# Designing a nanobody against a DUF2218 protein

The target was a DUF2218 domain-containing protein from Stappiaceae.

Target sequence: MLCETATVPTTSASKYLQQLCKHFAHKVSVQWDAEKGEVDFPYGDCRIDATDTGLTFSCKAEDASNLSQMKEVIEDHLKRFAWREDLKFSWTQMA

Starting nanobody (numbered sequentially, like the target): QVQLQESGGGLVQAGDSLRLSCAASGRTVSKLGMGWFRQAPGKEREFVAGIASDGSITHYADFVKGRFTISRDNVKNTVYLQMNSLKPEDTAVYYCAAASNRFLGTRARFYAYWGQGTQVTVSS

This is the structural model for those sequences.
């Protein structure tokens, strides 16, 4: 399993978490509240945490192709929801 | 352990309202997400509405279209489903469910405790 995390500074973290989880719930299994979400993509698992300072994404996938797909999907959707902001993703590979 | 008991079902006419209640016992559900599911004859059990443990976050299946409202009263250890503008296709057994954690979830597998169900029948 490959694991990467990202941080995204924003003061609207809970709003974006909820928008992401509500959107993905149409397609895949999701559970969430205002501060955390868990999304079961076909290509891997993503946990989302929201705090006053930003979002944290923790992504796990079997291989680099699946992980890249998950990261792309997350970035594309979040950037669409956050059209008023220039959000910065800082991805870090984990053990 | 948590025991859940639904009440408030019955036979109504299209356009009517019903309020379902779900009383929890055995322990408080105040730290758990809660949901309502339904099952019509010959169909899979399907998500209707969910609410996170603190009541601040709710989610509804697309077919609800603003007609139903989930709420919770953690002091009374009770969850409600207000159902307005009922249609014949809403006819089903409605189940209250408690999650294994504080989240609302959109699939039955996220819920550890289930009530016995209450029948809702909507005639045209």
């Amino acid at each position: 399993m490959l694991c990467e995390t990202a941080t995204v500074p924003t003061t609207s973290a809970s709003k974006y978490l909820q928008q992401l989880c509500k959107h993905f719930a149409h397609k895949v299994s999701v559970q969430w509240d205002a501060e955390k979400g868990e999304v079961d993509f076909p290509y891997g698992d993503c946990r989302i945490d929201a705090t006053d300072t930003g979002l944290t994404f923790s992504c796990k996938a079997e291989d680099a192709s699946n992980l890249s797909q998950m990261k792309e999907v997350i970035e594309d959707h979040l950037k669409r929801f956050a059209w008023r902001e220039d959000l910065k993703f800082s991805w870090t590979q984990m053990a | 352990q948590v025991q859940l008991q639904e009440s408030g079902g019955g036979l109504v006419q299209a356009g009517d309202s019903l309020r379902l209640s779900c009383a929890a016992s055995g322990r408080t559900v105040s730290k758990l997400g809660m949901g309502w599911f339904r099952q019509a004859p010959g169909k899979e059990r399907e998500f209707v509405a969910g609410i996170a443990s603190d009541g601040s976050i709710t989610h509804y299946a697309d077919f609800v279209k603003g007609r139903f409202t989930i709420s919770r009263d953690n002091v009374k250890n009770t969850v409600y489903l207000q159902m307005n503008s009922l249609k014949p296709e809403d006819t089903a057994v409605y189940y209250c469910a408690a999650a294994s954690n504080r989240f609302l979830g959109t699939r039955a597998r996220f819920y550890a405790y289930w009530g016995q169900g209450t029948q809702v029948t909507v005639s045209s």

All structures and effects on binding described here were computed, and none has been tested by experiment.

## 1. R102G

Arg102, in the nanobody's CDR3 loop, formed salt bridges with target Asp33 and Glu35 while lying near the like-charged Lys36. With the mutation R102G, the design ranked lower than the start, which remained the current lead. Glycine only grazed Asp33, and binder Asn101 lost its hydrogen bond to target Gln31. Attraction to the acidic pair probably outweighed any repulsion from Lys36.

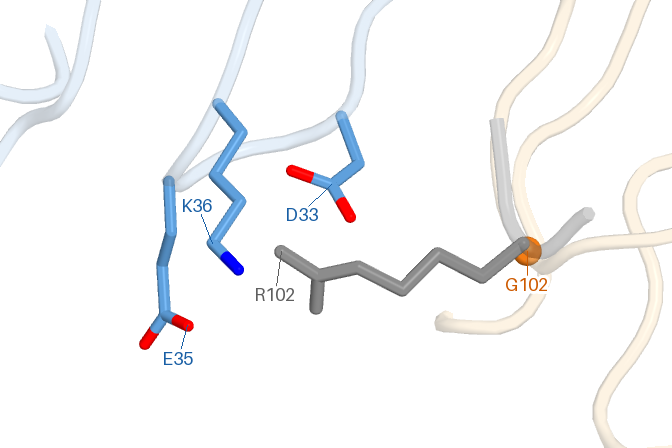
R102G beside Asp33, Glu35 and Lys36, with the old side chain in gray, the new in orange and target residues in blue. The close-ups each come from a single predicted structure, whose polar contacts are dashed; the text follows the consensus of the predictions, so the two can differ.

## 2. F103M

F103M replaced a CDR3 phenylalanine that lay against target Gln31, Trp32, Asp33, Lys36 and Glu38. This design ranked higher and became the current lead. Methionine touched the same residues, while binder Arg102 settled against Asp33 and binder His59 left target Lys22. A flexible chain may have fitted this largely polar surface better than a rigid ring.

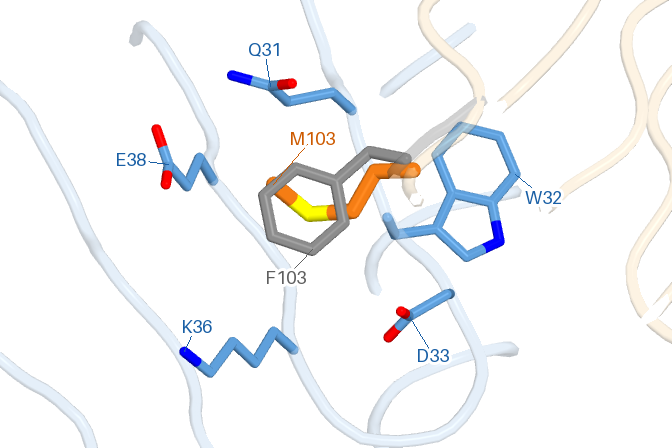
F103M with target Gln31, Trp32, Asp33, Lys36 and Glu38.

## 3. R102N

R102N put a neutral amide in place of the arginine that rested on target Asp33 and paired with both Asp33 and Glu35. The result ranked lower. Asparagine hydrogen-bonded to Asp33, and binder His59 regained target Lys22, but the salt bridges were gone. Polarity apparently could not replace arginine's charge and reach.

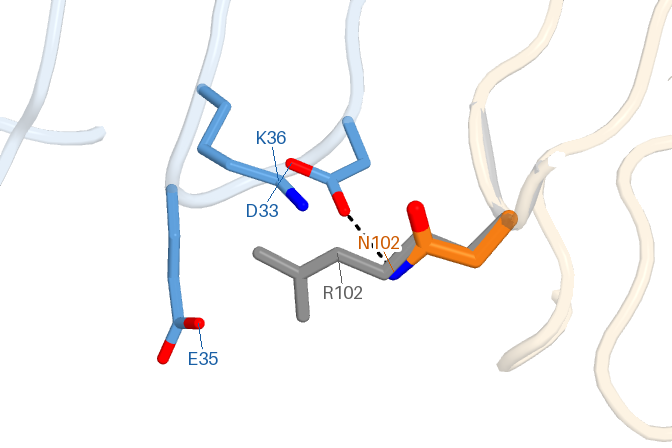
R102N with target Asp33, Glu35 and Lys36.

## 4. G105N/F110W

In CDR3, Gly105 brushed target Val30 and Gln31, while Phe110 covered Ser29, Val30 and Gln31. Enlarging both through G105N/F110W gave a lower-ranking design.

Asn105 bonded to the Val30 backbone and touched Gln31, but Trp110 kept only Gln31. Despite some gains elsewhere, binder Thr106 lost its backbone hydrogen bond with Val30, and framework Asp62 its bond to target His26. Added bulk may have displaced the loop, though either mutation could have been responsible.

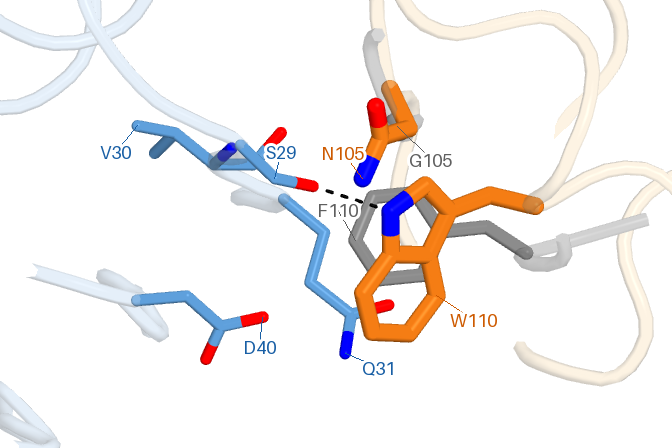
G105N/F110W with target Ser29, Val30, Gln31 and Asp40.

## 5. T106L/F110I

Thr106 of CDR3 hydrogen-bonded to the target's Val30 backbone and leaned on Trp32, while binder Phe110 spanned Ser29 through Gln31. T106L/F110I ranked about level with the current lead, which was kept.

Leu106 touched target Ala25 instead, and Ile110 reached only Gln31. Several polar links disappeared, including binder Arg109's salt bridge with target Asp40. New hydrophobic contact may have compensated, but the contacts did not readily explain the tie.

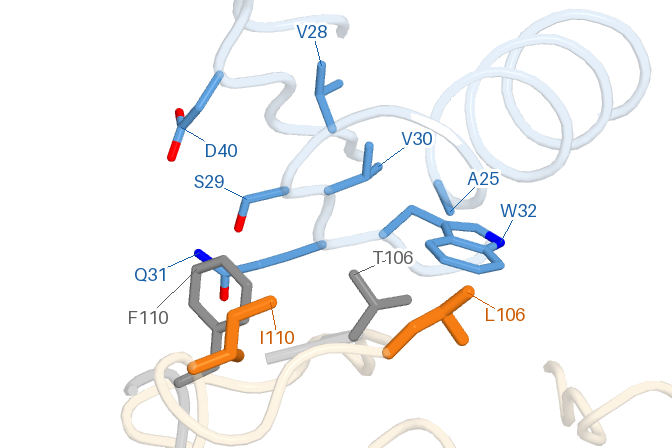
T106L/F110I with target Ala25, Val28 through Trp32, and Asp40.

## 6. N101H/R109N

N101H/R109N changed two CDR3 residues: Asn101, hydrogen-bonded to target Gln31, and Arg109, paired with target Asp40. The design ranked far lower. Neither replacement made lasting contact with the target, and binder Phe110 slipped off Ser29 and Val30. Losing these polar links together may have loosened the loop, although the cost could not be divided between the mutations.

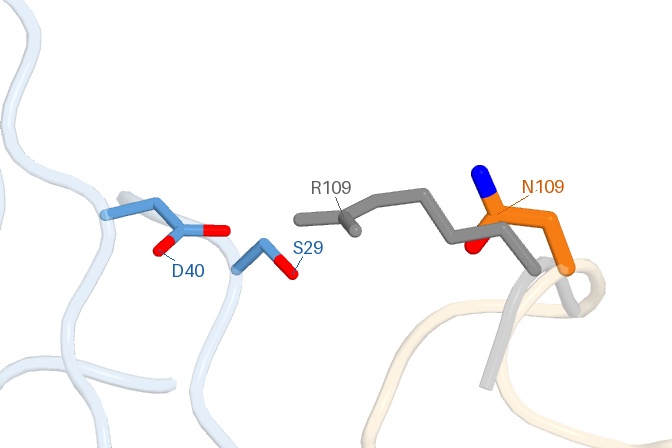
The R109N mutation with target Ser29 and Asp40.

## 7. T58E/M103F

Thr58 in CDR2 lightly touched target Lys22, and binder Met103 lay against Gln31, Trp32, Asp33, Lys36 and Glu38. Combining T58E/M103F left the design ranked below the current lead.

Glu58 found no stable partner, despite the nearby lysine. Phe103 missed Glu38, and binder Thr106 lost a hydrogen bond to the Val30 backbone. Given design 2, restoring phenylalanine could have accounted for the decline, so glutamate's effect remained uncertain.

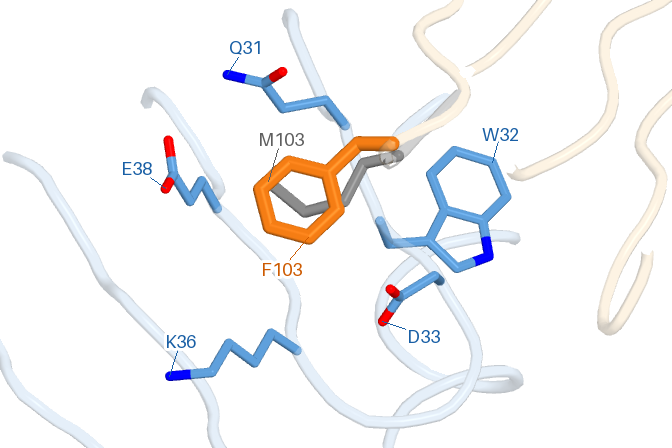
The M103F mutation with target Gln31, Trp32, Asp33, Lys36 and Glu38.

## 8. L104S

Leu104 in CDR3 made a backbone-to-backbone hydrogen bond with target Trp32 and also nestled against that residue. L104S ranked far lower, and the complex could no longer be modeled reliably. Serine has the same backbone groups, so the likely loss was leucine's hydrophobic side chain, which may have held the loop in position for that bond.

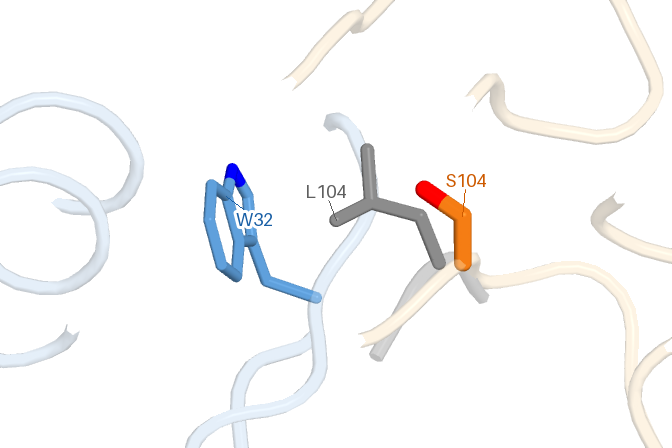
L104S near target Trp32, with the variant laid onto the earlier design's pose.

## 9. G105V

G105V added a branched side chain where the binder's glycine had skimmed target Val30 and Gln31. Its ranking fell far below the current lead's, and no dependable binding arrangement emerged. Glycine needs little room and permits backbone angles that valine resists, so its faint contacts may have understated its role in shaping the loop.

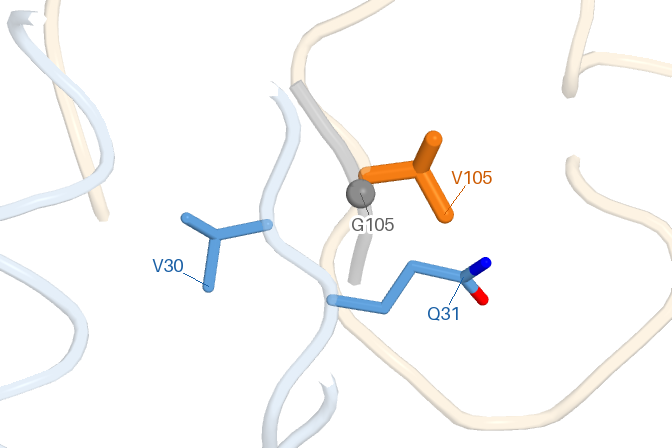
G105V with target Val30 and Gln31.

## 10. A52S/R102N

Ala52 in CDR2 sat against target Asp33, which, along with Glu35, also formed a salt bridge with binder Arg102. The A52S/R102N design ranked far lower. Ser52 made only slight contact with Asp33, and Asn102 again offered a hydrogen bond in place of the salt bridges. Because R102N alone had cost less, serine probably added a penalty, perhaps by bringing a hydroxyl into a snug site.

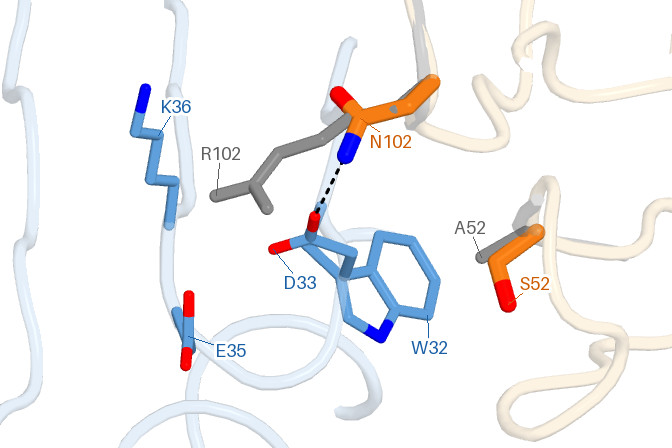
A52S/R102N with target Trp32, Asp33, Glu35 and Lys36.

## 11. N101S

N101S shortened the CDR3 residue that hydrogen-bonded to target Gln31. The ranking was essentially unchanged, and the current lead stayed. Serine merely brushed Gln31, suggesting that the bond contributed little, as is common when water can replace a polar partner. The drop in design 6 thus more likely came from histidine's bulk, R109N or their combination.

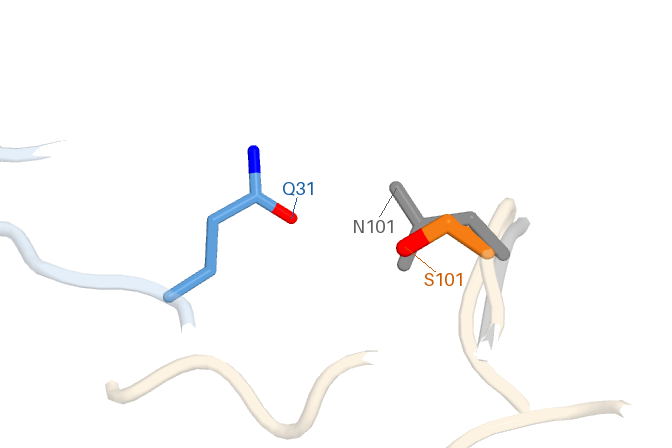
N101S with target Gln31.

## 12. L104V/F110L

Binder Leu104 met target Trp32 through both backbone bonding and packing, while binder Phe110 lay along Ser29, Val30 and Gln31. With L104V/F110L, the design ranked lower.

Val104 preserved the backbone bond but lost the packing, and Leu110 retained only Gln31. Binder Thr106 and Arg107 also lost hydrogen bonds to Val30 and Ser29, respectively. Both replacements were hydrophobic, yet seemed too small to cover the same surface; their separate effects were unresolved.

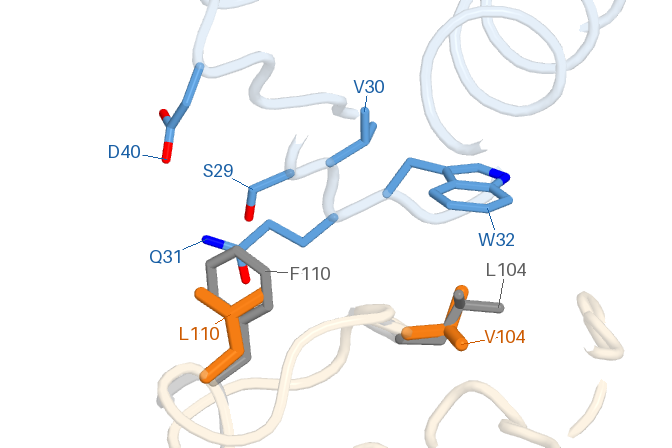
L104V/F110L with target Ser29 through Trp32 and Asp40.

## 13. A52L

A52L enlarged the CDR2 alanine that rested against target Asp33. This mutation sent the design far lower in the ranking. Leucine still touched Asp33, but binder Ile57 lost its contact there, while binder His59 gained target Lys22. Crowding may have shifted CDR2. Together with design 10, this suggested a site suited to a small, nonpolar side chain.

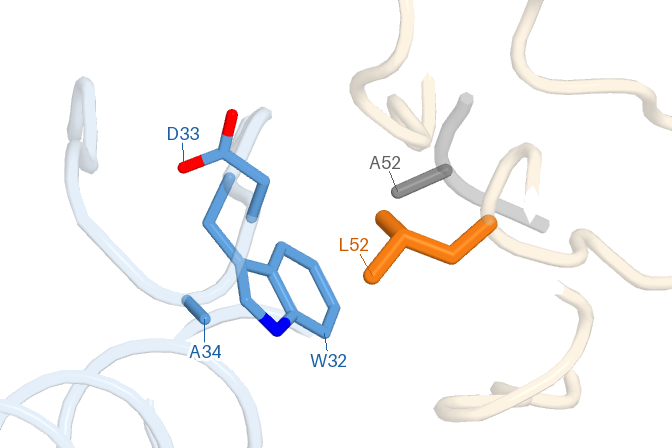
A52L with target Trp32, Asp33 and Ala34.

## 14. R102Y

R102Y substituted an aromatic ring for the binder arginine that lay on target Asp33 and bridged to Asp33 and Glu35. The design ranked far lower. Tyrosine kept the packing but had no charge to offer. Glycine, asparagine and tyrosine had all fallen short, pointing to a need for positive charge, and the ring's bulk may have added to the cost.

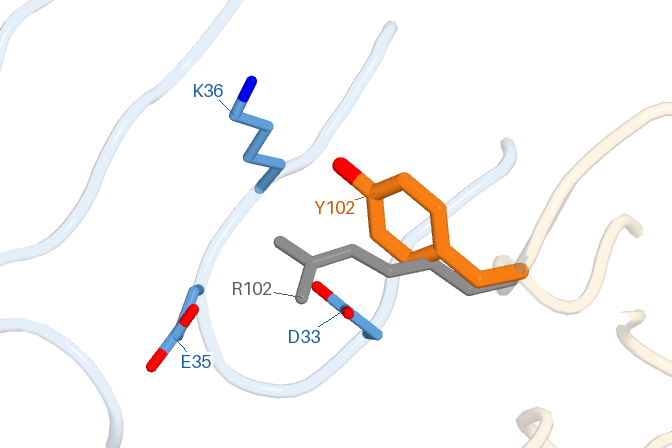
R102Y with target Asp33, Glu35 and Lys36.

## 15. R109K/F110Y

Binder Arg109 formed a salt bridge with target Asp40, and its neighbor Phe110 covered Ser29, Val30 and Gln31. R109K/F110Y ranked higher, and both mutations passed into the current lead.

Lysine maintained the salt bridge. Tyrosine preserved the ring's contacts, unlike tryptophan, isoleucine or leucine, and added a hydrogen bond to the Val30 backbone. That bond was a plausible source of the gain, but neither mutation was tested alone.

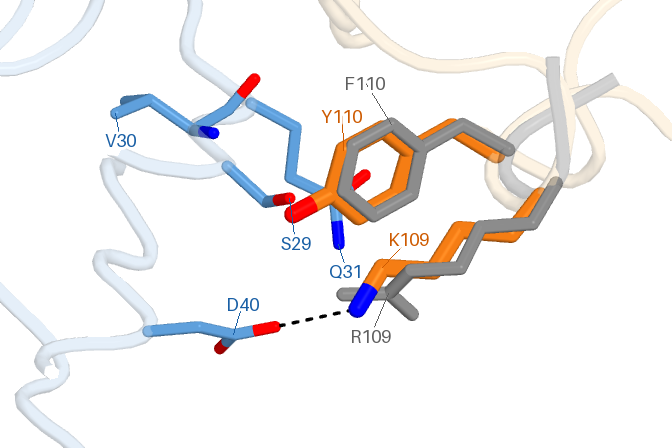
R109K/F110Y with target Ser29, Val30, Gln31 and Asp40.

## 16. H59L

His59 in CDR2 lay against target Trp32. Replacing it through H59L produced a design that ranked far lower. Leucine still touched Trp32 and also reached Lys22, so the contacts did not explain the fall. Histidine's flat, polar ring may have suited a site between a tryptophan and a lysine better than a branched hydrocarbon did.

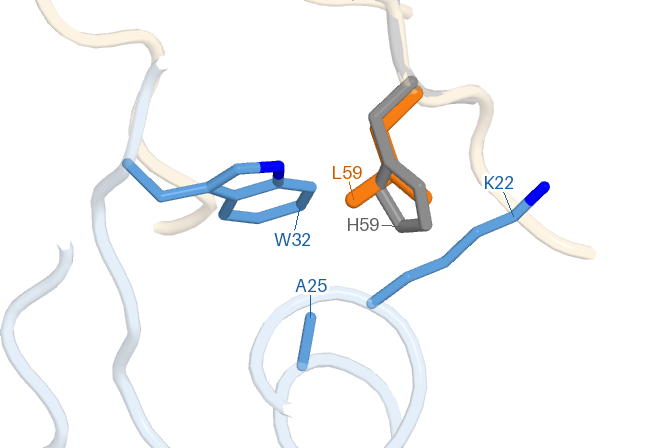
H59L with target Lys22, Ala25 and Trp32.

## 17. R107S

R107S trimmed a CDR3 arginine that leaned on target Ser29. The design ranked higher and took over as the current lead. Serine hardly touched Ser29, so added contact was not the explanation. Unlike Arg102, this arginine had no acidic partner on the target, and removing it may have avoided the cost of confining a long, charged chain.

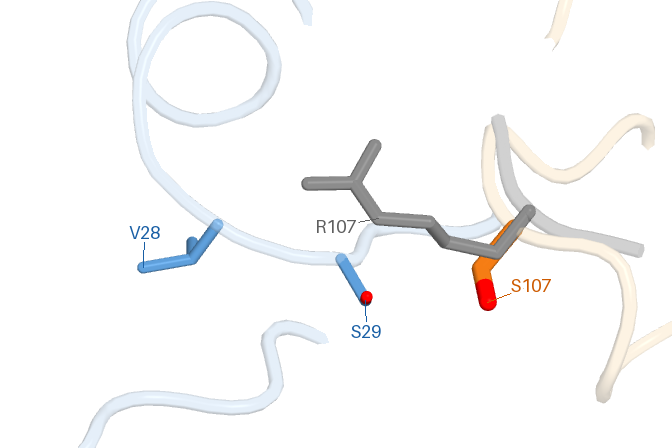
R107S with target Val28 and Ser29.

## 18. M103F

In the current lead, Met103 contacted target Gln31, Trp32, Asp33 and Lys36. Restoring the original residue with M103F made the design rank lower. Phenylalanine touched the same residues, as in design 2, so methionine's advantage again seemed to lie in its fit, and it persisted after the other CDR3 mutations.

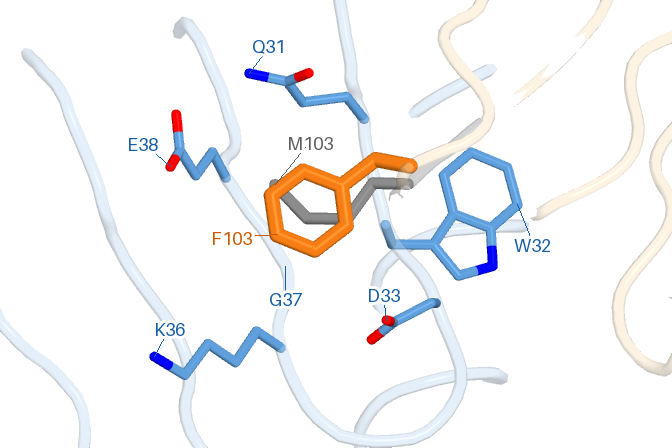
M103F with target Gln31, Trp32, Asp33, Lys36, Gly37 and Glu38.

## 19. M103F/G105R

M103F/G105R changed the binder methionine lying against target Gln31, Trp32, Asp33 and Lys36, along with the glycine grazing Val30 and Gln31. The pair ranked far lower, and the nanobody's placement became uncertain. M103F alone had been less damaging, which implicated Arg105. As with valine, a side chain here may have crowded the target or distorted the loop.

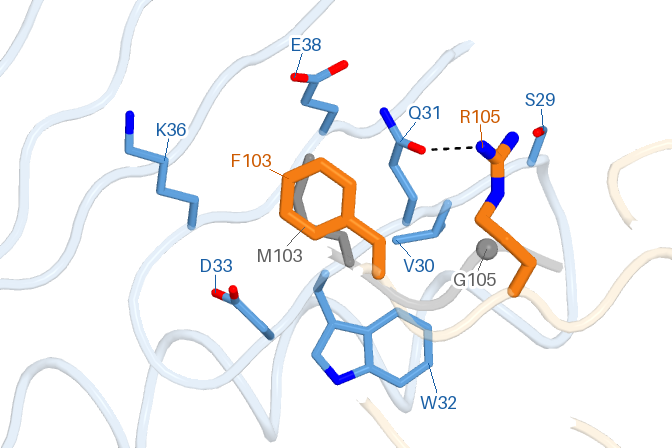
M103F/G105R with target Ser29 through Asp33, Lys36 and Glu38.

## What the predictions favored

Design 17 was the best overall, carrying F103M/R107S/R109K/F110Y. It ranked far higher than the start, and its interface was modeled with confidence.

Final nanobody: QVQLQESGGGLVQAGDSLRLSCAASGRTVSKLGMGWFRQAPGKEREFVAGIASDGSITHYADFVKGRFTISRDNVKNTVYLQMNSLKPEDTAVYYCAAASNRMLGTSAKYYAYWGQGTQVTVSS

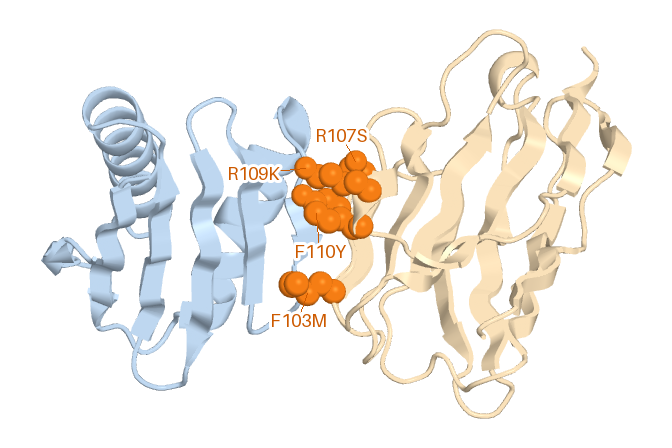
The final complex, with the target in pale blue, the binder in pale orange and side chains that differ from the start as orange spheres.

The predictions favored a CDR3 lying along the target's Ser29 to Trp32 strand, with binder Leu104 and Thr106 making backbone hydrogen bonds to Trp32 and Val30. Around this core, they preferred leucine at binder position 104 for packing against Trp32, flexible methionine at 103 and glycine at 105. Tyrosine at 110, selected together with Lys109, both covered the strand and bonded to its backbone, at Ser29 in the final model.

Positive charge was favored where it met target acids, most clearly with Arg102 facing Asp33 and Glu35. Evidence for the salt bridge from position 109 to Asp40 was weaker, since design 5 lost it without ranking lower. Serine was preferred at 107 and tolerated at 101. In CDR2, the predictions favored small Ala52 against Asp33 and the ring of His59 against Trp32, with Ile57 and framework Asp62 adding contacts whose importance went untested.

The changes to avoid, according to these models, were neutralizing position 102, shrinking 104, adding bulk at 52 or 105, restoring phenylalanine at 103 and replacing His59 with leucine.